Interviewer: The target is the putative pre-16S rRNA nuclease of Rickettsia typhi.

Target sequence: MIIKNLQEFYRLLIPNEPLIAIDYGSKKIGVALSDQALAIAMPLNTITELNQRVIITSLLNIIEKYQVCGIVIGLPIDMSGGVTKQTNIVMKFADKLKQSVSLPIYLQDERLTTKSANNFLKSFGIKRKDRNNNDDAVAASMILEIVLNAIKRFNL

Starting nanobody, numbered sequentially along the chain: EVQLVESGGGLVQPGGSLTLSCAASGSISKFRIMAWYRQAPGKKRELVAGISIKEIPNYMDSVKGRFTISRDNAKNSVYLQMNSLRAEDTAVYYCAASYRRVISSDASSDYWGQGTLVTVSS

Modelled complex:
Amino acid sequence: MIIKNLQEFYRLLIPNEPLIAIDYGSKKIGVALSDQALAIAMPLNTITELNQRVIITSLLNIIEKYQVCGIVIGLPIDMSGGVTKQTNIVMKFADKLKQSVSLPIYLQDERLTTKSANNFLKSFGIKRKDRNNNDDAVAASMILEIVLNAIKRFNL
Amino acid sequence: EVQLVESGGGLVQPGGSLTLSCAASGSISKFRIMAWYRQAPGKKRELVAGISIKEIPNYMDSVKGRFTISRDNAKNSVYLQMNSLRAEDTAVYYCAASYRRVISSDASSDYWGQGTLVTVSS
Repeated sequence: MIIKNLQEFYRLLIPNEPLIAIDYGSKKIGVALSDQALAIAMPLNTITELNQRVIITSLLNIIEKYQVCGIVIGLPIDMSGGVTKQTNIVMKFADKLKQSVSLPIYLQDERLTTKSANNFLKSFGIKRKDRNNNDDAVAASMILEIVLNAIKRFNL
Repeated sequence: EVQLVESGGGLVQPGGSLTLSCAASGSISKFRIMAWYRQAPGKKRELVAGISIKEIPNYMDSVKGRFTISRDNAKNSVYLQMNSLRAEDTAVYYCAASYRRVISSDASSDYWGQGTLVTVSS
């Protein structure tokens, strides 16, 4: 269910069905969707619910509504490759979601993403106004775009 | 219209094993999920395990590590290998097929078998 290798993840996908990407944050959850050709990542919405059961139900409804065939979850690892508290929270969420779906789940390393760059600037106290221009759904679409670009290289 | 017929149920001792089989009258390759449900006396029907067209399984917590679902699209068959059986596994087991992508605890699938009884008793 949770797939470590991107080629294996791709082999488990169903042709002409989109992917969903999830940016699982402590307060907000960003959701993005691909097109059916796996060419474009688009922000979809932001979930502000605190109850994890309700969050998962909302995601399951989105999965069914858009006929999703695969799930990408951003994995926040520190820049040294170490596991953080947020890494563990995301992994627990992924395990919980795994129990509710028979879809492949890929954990996308978020190091050196736009999200990681913004988090890095936040740790140095860079202006909140500049950081507030990043929507959680946009962050999810950036995660998904990385996966879509990598998949295009399989040239299948 | 696909007919699903379960077999392999019976009486088994705690700690024992059984293999349930589900034979379909037609192709199962069109179903997104093939699943096993169970219903114990006086309880709601519950999802035990599901398996996608890509053979990705999903299990309820209480059977994880003990039960294994598999599907054979060439034989139009679905199996449930049940190991380390417990008294609480006693139920009628149903094979089900769904066009939906999400496994649901509410027993709303498109096709259902007649069920096979599994009894775990000393």

Designer: Every structure and change in binding here is predicted, not measured.

Interviewer: I only have budget for variants that improve binding. Does V102T+I103L qualify?

Designer: It doesn't; predicted binding is flat. In the binder's CDR3 loop, T102 keeps valine's contacts with target L60 and I63, and adds a hydrogen bond to E64. Binder L103 gains a backbone hydrogen bond with target S100, but binder N58 loses its bond to target Q99. These may cancel out. The starting design remains the current lead.

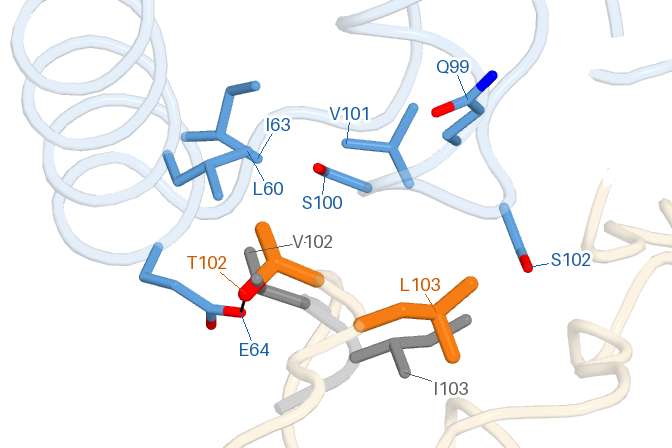
V102T+I103L near target L60, I63, E64 and S100, with old side chains gray, new ones orange and target residues blue. Throughout, dashed lines are the polar contacts of just the one model drawn; the description keeps to bonds found in a majority of the models.

Interviewer: How would you describe the impact of R101Y on binding?

Designer: Strongly negative, the prediction says. In CDR3, R101 forms a salt bridge with target E17 and hydrogen bonds with E64 and the Q67 backbone. Tyrosine lacks the positive charge, which may explain the drop, though the variant cannot be placed reliably enough to read its contacts.

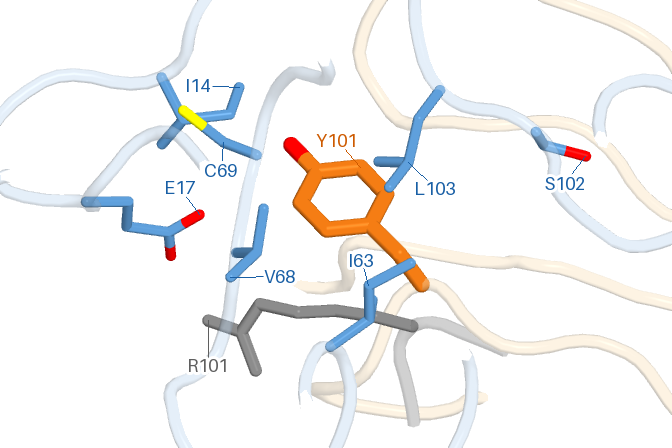
R101Y with target E17, I63, V68 and L103.

Interviewer: Can you tell me how binding shifts, if at all, with I51D+R100H+R101Q?

Designer: It is predicted to shift downward. Binder Q101 finds hydrogen bonds to the target backbone but gives up the E17 salt bridge. Binder H100 adds a hydrogen bond to target E64, while D51, in CDR2, makes no lasting contact. Removing two positive charges near acidic target residues is a plausible cause, but the three effects can't be separated.

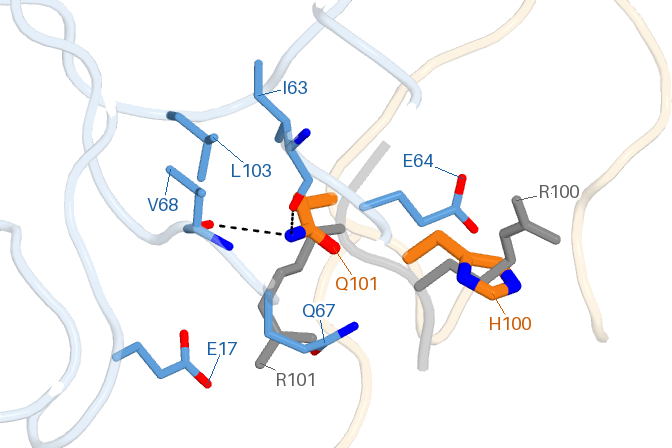
R100H+R101Q with target E17, I63, E64 and V68.

Interviewer: Is R100H alone something I'd regret ordering?

Designer: Probably; predicted binding gets worse. Arginine lies against target E64, and histidine keeps that contact and adds a hydrogen bond. However, binder S52, N58 and V102 each lose some packing. The longer, positive arginine may suit this acidic spot better, despite histidine's added bond.

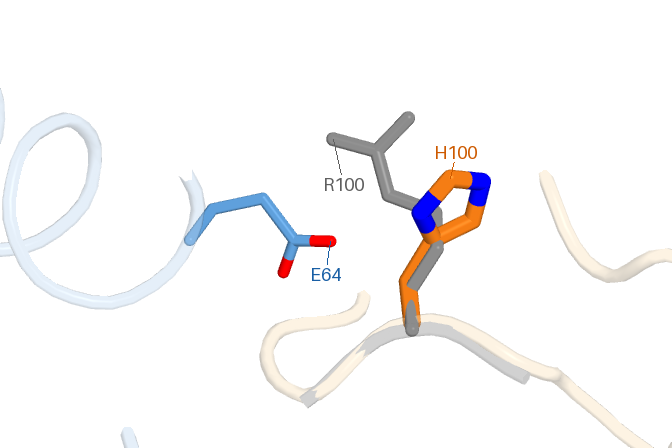
R100H beside target E64.

Interviewer: Is it correct to say that N58D outperforms the current lead?

Designer: No, it is predicted to underperform badly. In CDR2, N58 touches target Q99 and V101 and hydrogen bonds to the Q99 backbone. With aspartate, no dependable binding arrangement emerges. Its shape is similar, but it is negative and cannot donate a hydrogen bond, so it probably makes a poor partner for backbone carbonyls.

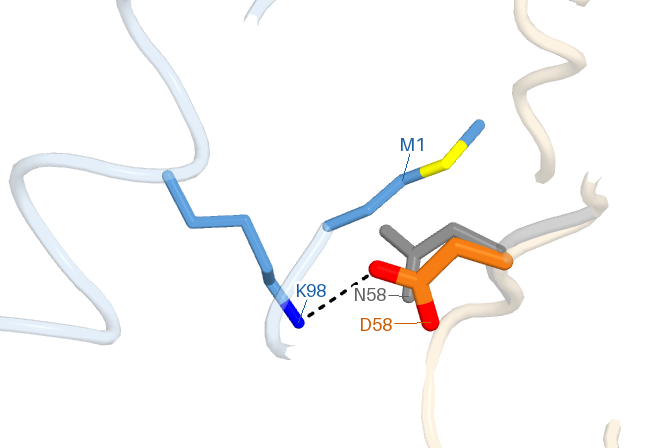
N58D, with the old binder laid onto the new pose, near target M1 and K98.

Interviewer: Does I53L+I56M+I103L earn a place in my budget?

Designer: It doesn't; computed binding is flat. In CDR2, position 53 only grazes target I14 either way. Binder M56 keeps isoleucine's contacts with target M1, S102, L103 and P104 but loses L12. Binder L103 again bonds to the backbone of target S100, while binder N58 loses its bond to target Q99. These hydrophobic swaps seem merely to trade contacts.

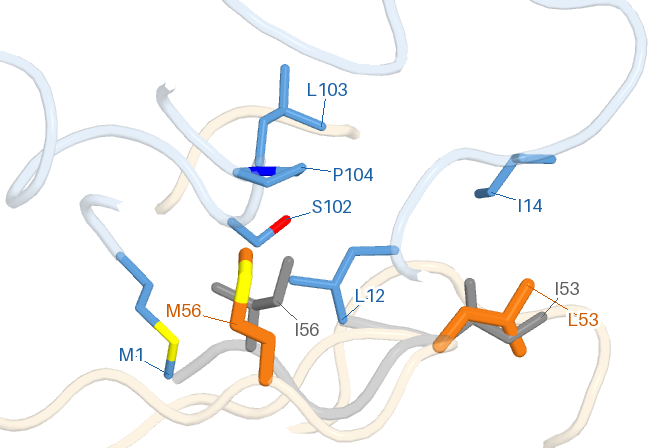
I53L+I56M with target M1, L12, I14 and P104.

Interviewer: What impact does R32Y+N58Y have?

Designer: Negative, by the prediction. In CDR1, Y32 still touches target I14 and reaches L103 and the S102 backbone, but arginine's salt bridge to E17 is gone. Binder Y58 rests on target Q99 without asparagine's backbone hydrogen bond. Either lost polar contact could be responsible.

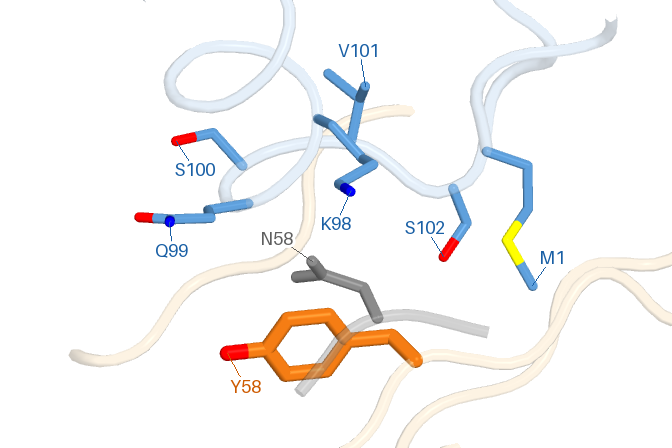
N58Y with target K98, Q99, V101 and S102.

Interviewer: Which way does binding shift, if at all, with I56V+P57T+S108D?

Designer: Predicted binding shifts upward, and this becomes the current lead. The smaller binder V56 retains the whole patch of target M1, L12, S102, L103 and P104. Binder T57 makes a backbone hydrogen bond with target M1, which proline only brushed. Replacing proline frees a backbone NH and relaxes the chain, which may help. In CDR3, position 108 has no stable contact before or after. No single substitution can take the credit.

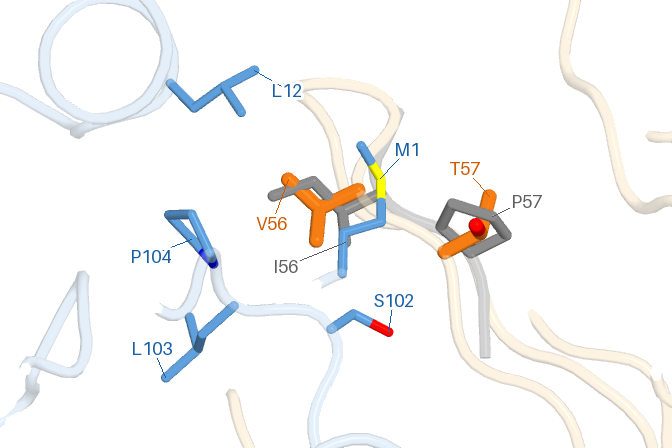
I56V+P57T with target M1, L12, S102, L103 and P104.

Interviewer: Would I regret ordering I103Y?

Designer: No, it slightly improves predicted binding and joins the current lead. Isoleucine at this CDR3 position hardly reaches the target. Tyrosine lies along target S100, V101 and S102, and its backbone hydrogen bonds with that of S100. Leucine made that bond too, in combinations that gave no gain, so the broad ring may be what helps.

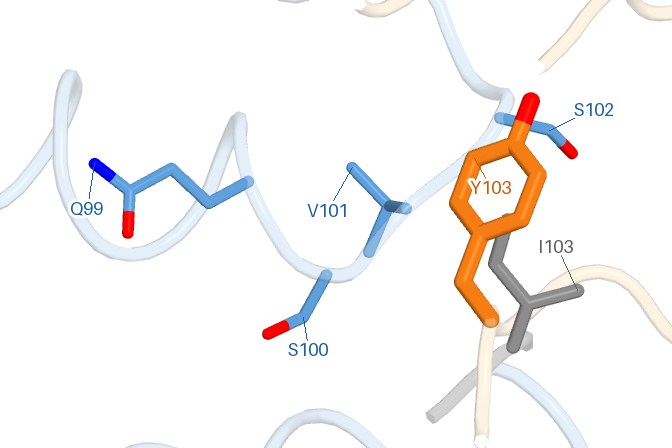
I103Y with target Q99, S100, V101 and S102.

Interviewer: Is it fair to say that N58T+S109P beats the current lead?

Designer: Yes, by a slight predicted margin, so both are carried forward. Binder T58 keeps the hydrogen bond to target K98's backbone and exchanges the one to Q99 for bonds to V101's backbone and S102. Like asparagine, threonine is small, neutral and able to donate a hydrogen bond, which probably suits this stretch. P109 in CDR3 makes no lasting contact, though it could contribute by stiffening the loop.

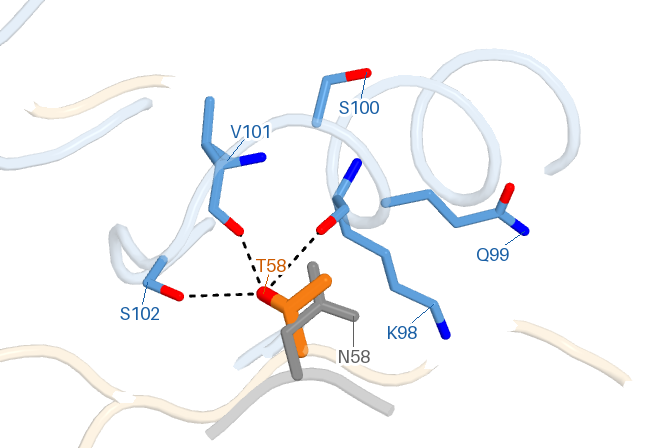
N58T with target K98, Q99, V101 and S102.

Interviewer: Does I33A+S104T qualify for my budget?

Designer: It doesn't; modelled binding is flat. Position 33 in CDR1 has no firm contact with either side chain. T104 in CDR3 newly touches target L60, perhaps through its added methyl group, but binder K54, V56 and T58 each lose some packing.

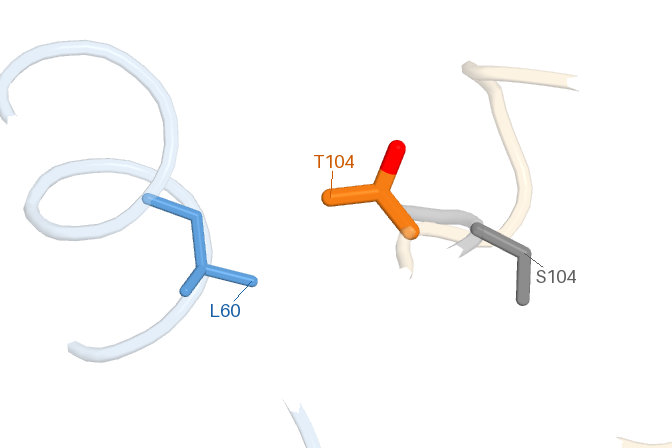
S104T beside target L60.

Interviewer: How would you describe the effect of K30S+A107P?

Designer: Negligible, according to the prediction. Neither position 30 in CDR1 nor 107 in CDR3 holds onto the target, before or after. Hydrogen bonds around target S102 rearrange with no evident benefit, and the current lead stays.

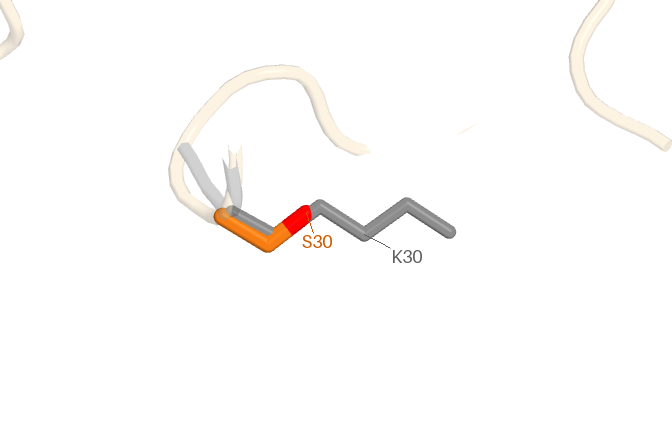
K30S, with no target residue close enough to be drawn.

Interviewer: Could you tell me whether binding shifts with V102M?

Designer: It is predicted to shift sharply downward. Binder V102 sits against L60 and I63 on a target helix, whereas the methionine variant has no reliable placement. A long, flexible side chain may fit poorly where compact valine and threonine both sit, even though it is hydrophobic.

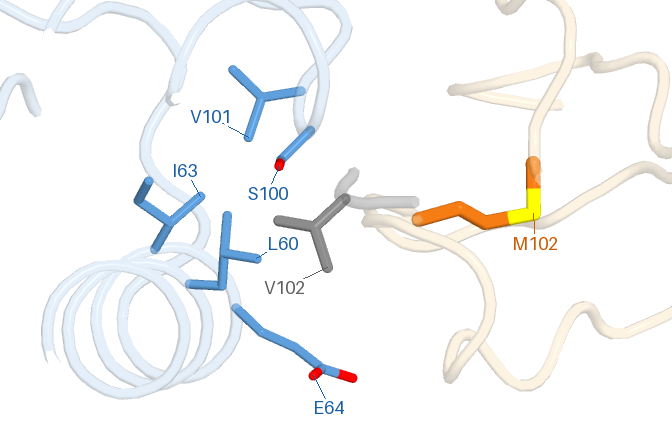
V102M with target L60, I63 and E64.

Interviewer: Is G50H+R100K an order I'd regret?

Designer: Probably; computed binding gets far worse. Binder K100 keeps the positive charge and the contact with target E64. In CDR2, H50 presses against target S102 and hydrogen bonds to it, where glycine scarcely touched. Meanwhile binder V56 loses target L103 and P104, and binder T58 loses its bond to target K98. The added bulk may displace CDR2, though lysine could share the blame.

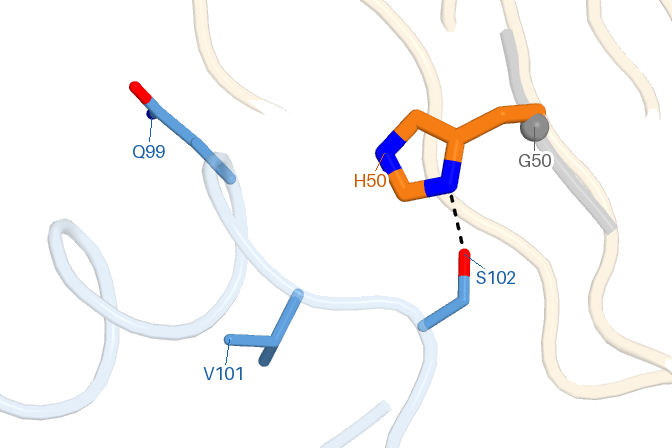
G50H with target Q99, V101 and S102.

Interviewer: Does I33A+E55D+S105D outperform the current lead?

Designer: No, it is predicted to fall far short. Binder A33 and D55 only skim target S102 and M1, respectively, and D105 in CDR3 makes no stable contact. None of the replaced residues had a firm contact either. Binder V56 and T58 lose some of their hold, but the contacts don't explain so large a drop.

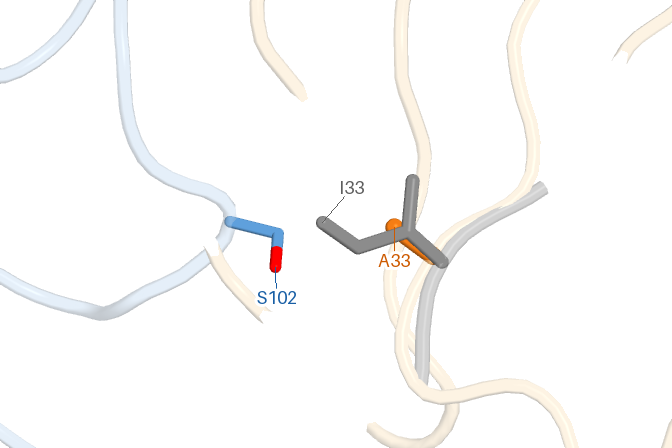
I33A near target S102.

Interviewer: If I pay only for better binding, does I33A+Y99N+S104T qualify?

Designer: It doesn't; expected binding is flat. Binder position 99 has no lasting contact either way, while A33 and T104 just brush target S102 and L60, respectively. Binder R100 and R101 gain salt bridges to target E64, possibly offset by binder T58 losing contacts with target Q99 and V101.

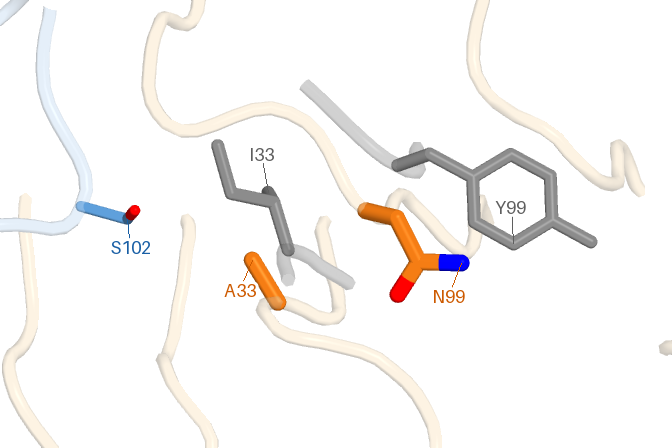
I33A+Y99N with target S102.

Interviewer: What is the impact of I33A by itself?

Designer: Negligible, as modelled. Isoleucine has no firm contact and alanine only grazes target S102, so this side chain seems dispensable. That suggests the large loss with I33A+E55D+S105D involves one or both aspartates.

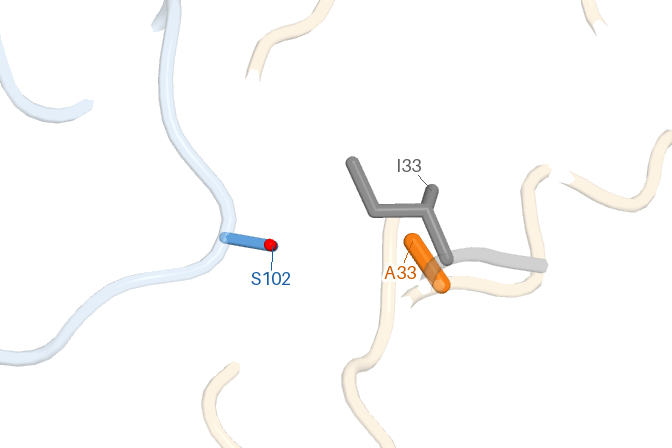
I33A beside target S102.

Interviewer: How does binding shift, if at all, with T58L+R100N+R101H?

Designer: Steeply downward, in the prediction. Binder L58 still touches target Q99 but, lacking a hydroxyl, loses threonine's hydrogen bonds. Binder N100 hydrogen bonds to target E64 and Q67, and binder H101 replaces the salt bridge to target E17 with a hydrogen bond. The new bonds apparently cannot make up for losing the hydroxyl and both arginines together.

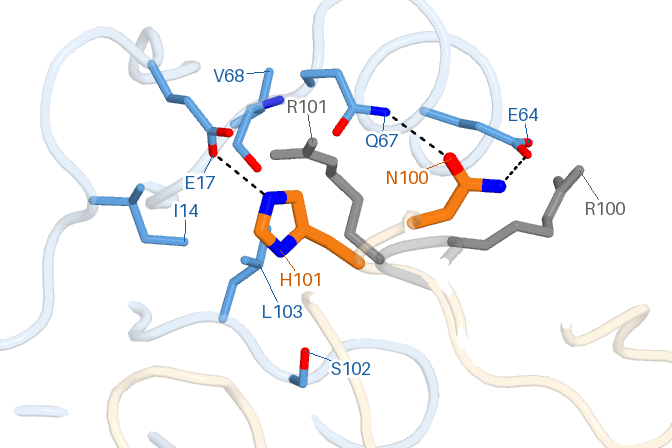
R100N+R101H with target E17, E64, Q67 and V68.

Interviewer: Binding-wise, would I regret R32F+V102H+S105M?

Designer: Not really; predicted binding is about unchanged, so the current lead stays. Binder F32 trades the salt bridge with target E17 for hydrophobic contact with I14 and L103. Binder H102 keeps target L60 and touches E64 instead of I63, while binder M105 hardly reaches target R53. Histidine's tolerance in this combination suggests that size alone doesn't explain the V102M result.

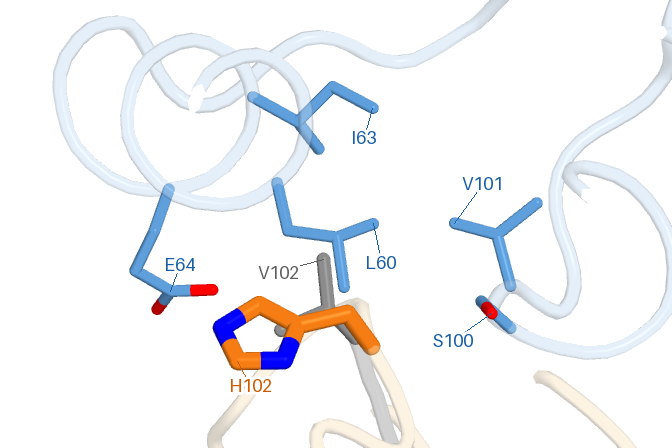
V102H with target L60, I63 and E64.

Interviewer: Which design is best overall?

Designer: The one carrying I56V+P57T+N58T+I103Y+S108D+S109P. It is predicted to bind far better than the start, with a confidently modelled interface.

Its sequence: EVQLVESGGGLVQPGGSLTLSCAASGSISKFRIMAWYRQAPGKKRELVAGISIKEVTTYMDSVKGRFTISRDNAKNSVYLQMNSLRAEDTAVYYCAASYRRVYSSDADPDYWGQGTLVTVSS

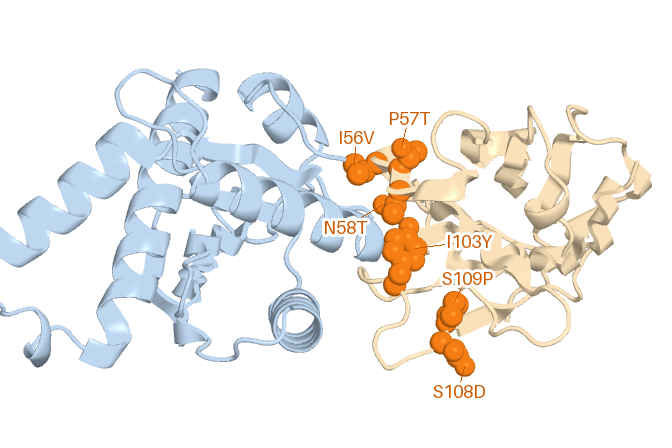
The whole final complex, with the target pale blue, the binder pale orange and side chains that differ from the start as orange spheres.

Interviewer: So what does this target want from a binder?

Designer: The predictions favor an interface carried by CDR2 and CDR3. In CDR2, they favor a hydrophobic residue such as valine at 56, against target M1, L12, L103 and P104. At binder 58 they favor a small, neutral hydrogen bond donor, facing the target backbone from K98 to V101. Threonine at binder 57 is part of an improved combination, though its own contribution is unknown.

In CDR3, they favor arginine at 100 beside target E64, and arginine at 101 reaching target E17 and the backbone of Q67 and V68. Valine suits binder 102, against target L60 and I63, with threonine and histidine tolerated in combinations. Tyrosine at binder 103 adds a little along target S100 to S102.

The clearest substitutions to avoid are N58D, R100H, R101Y and V102M, each of which lowers predicted binding by itself. Bulky residues at binder 50 or 58, and aspartate at 51, 55 or 105, are suspect, though they appear only alongside other changes.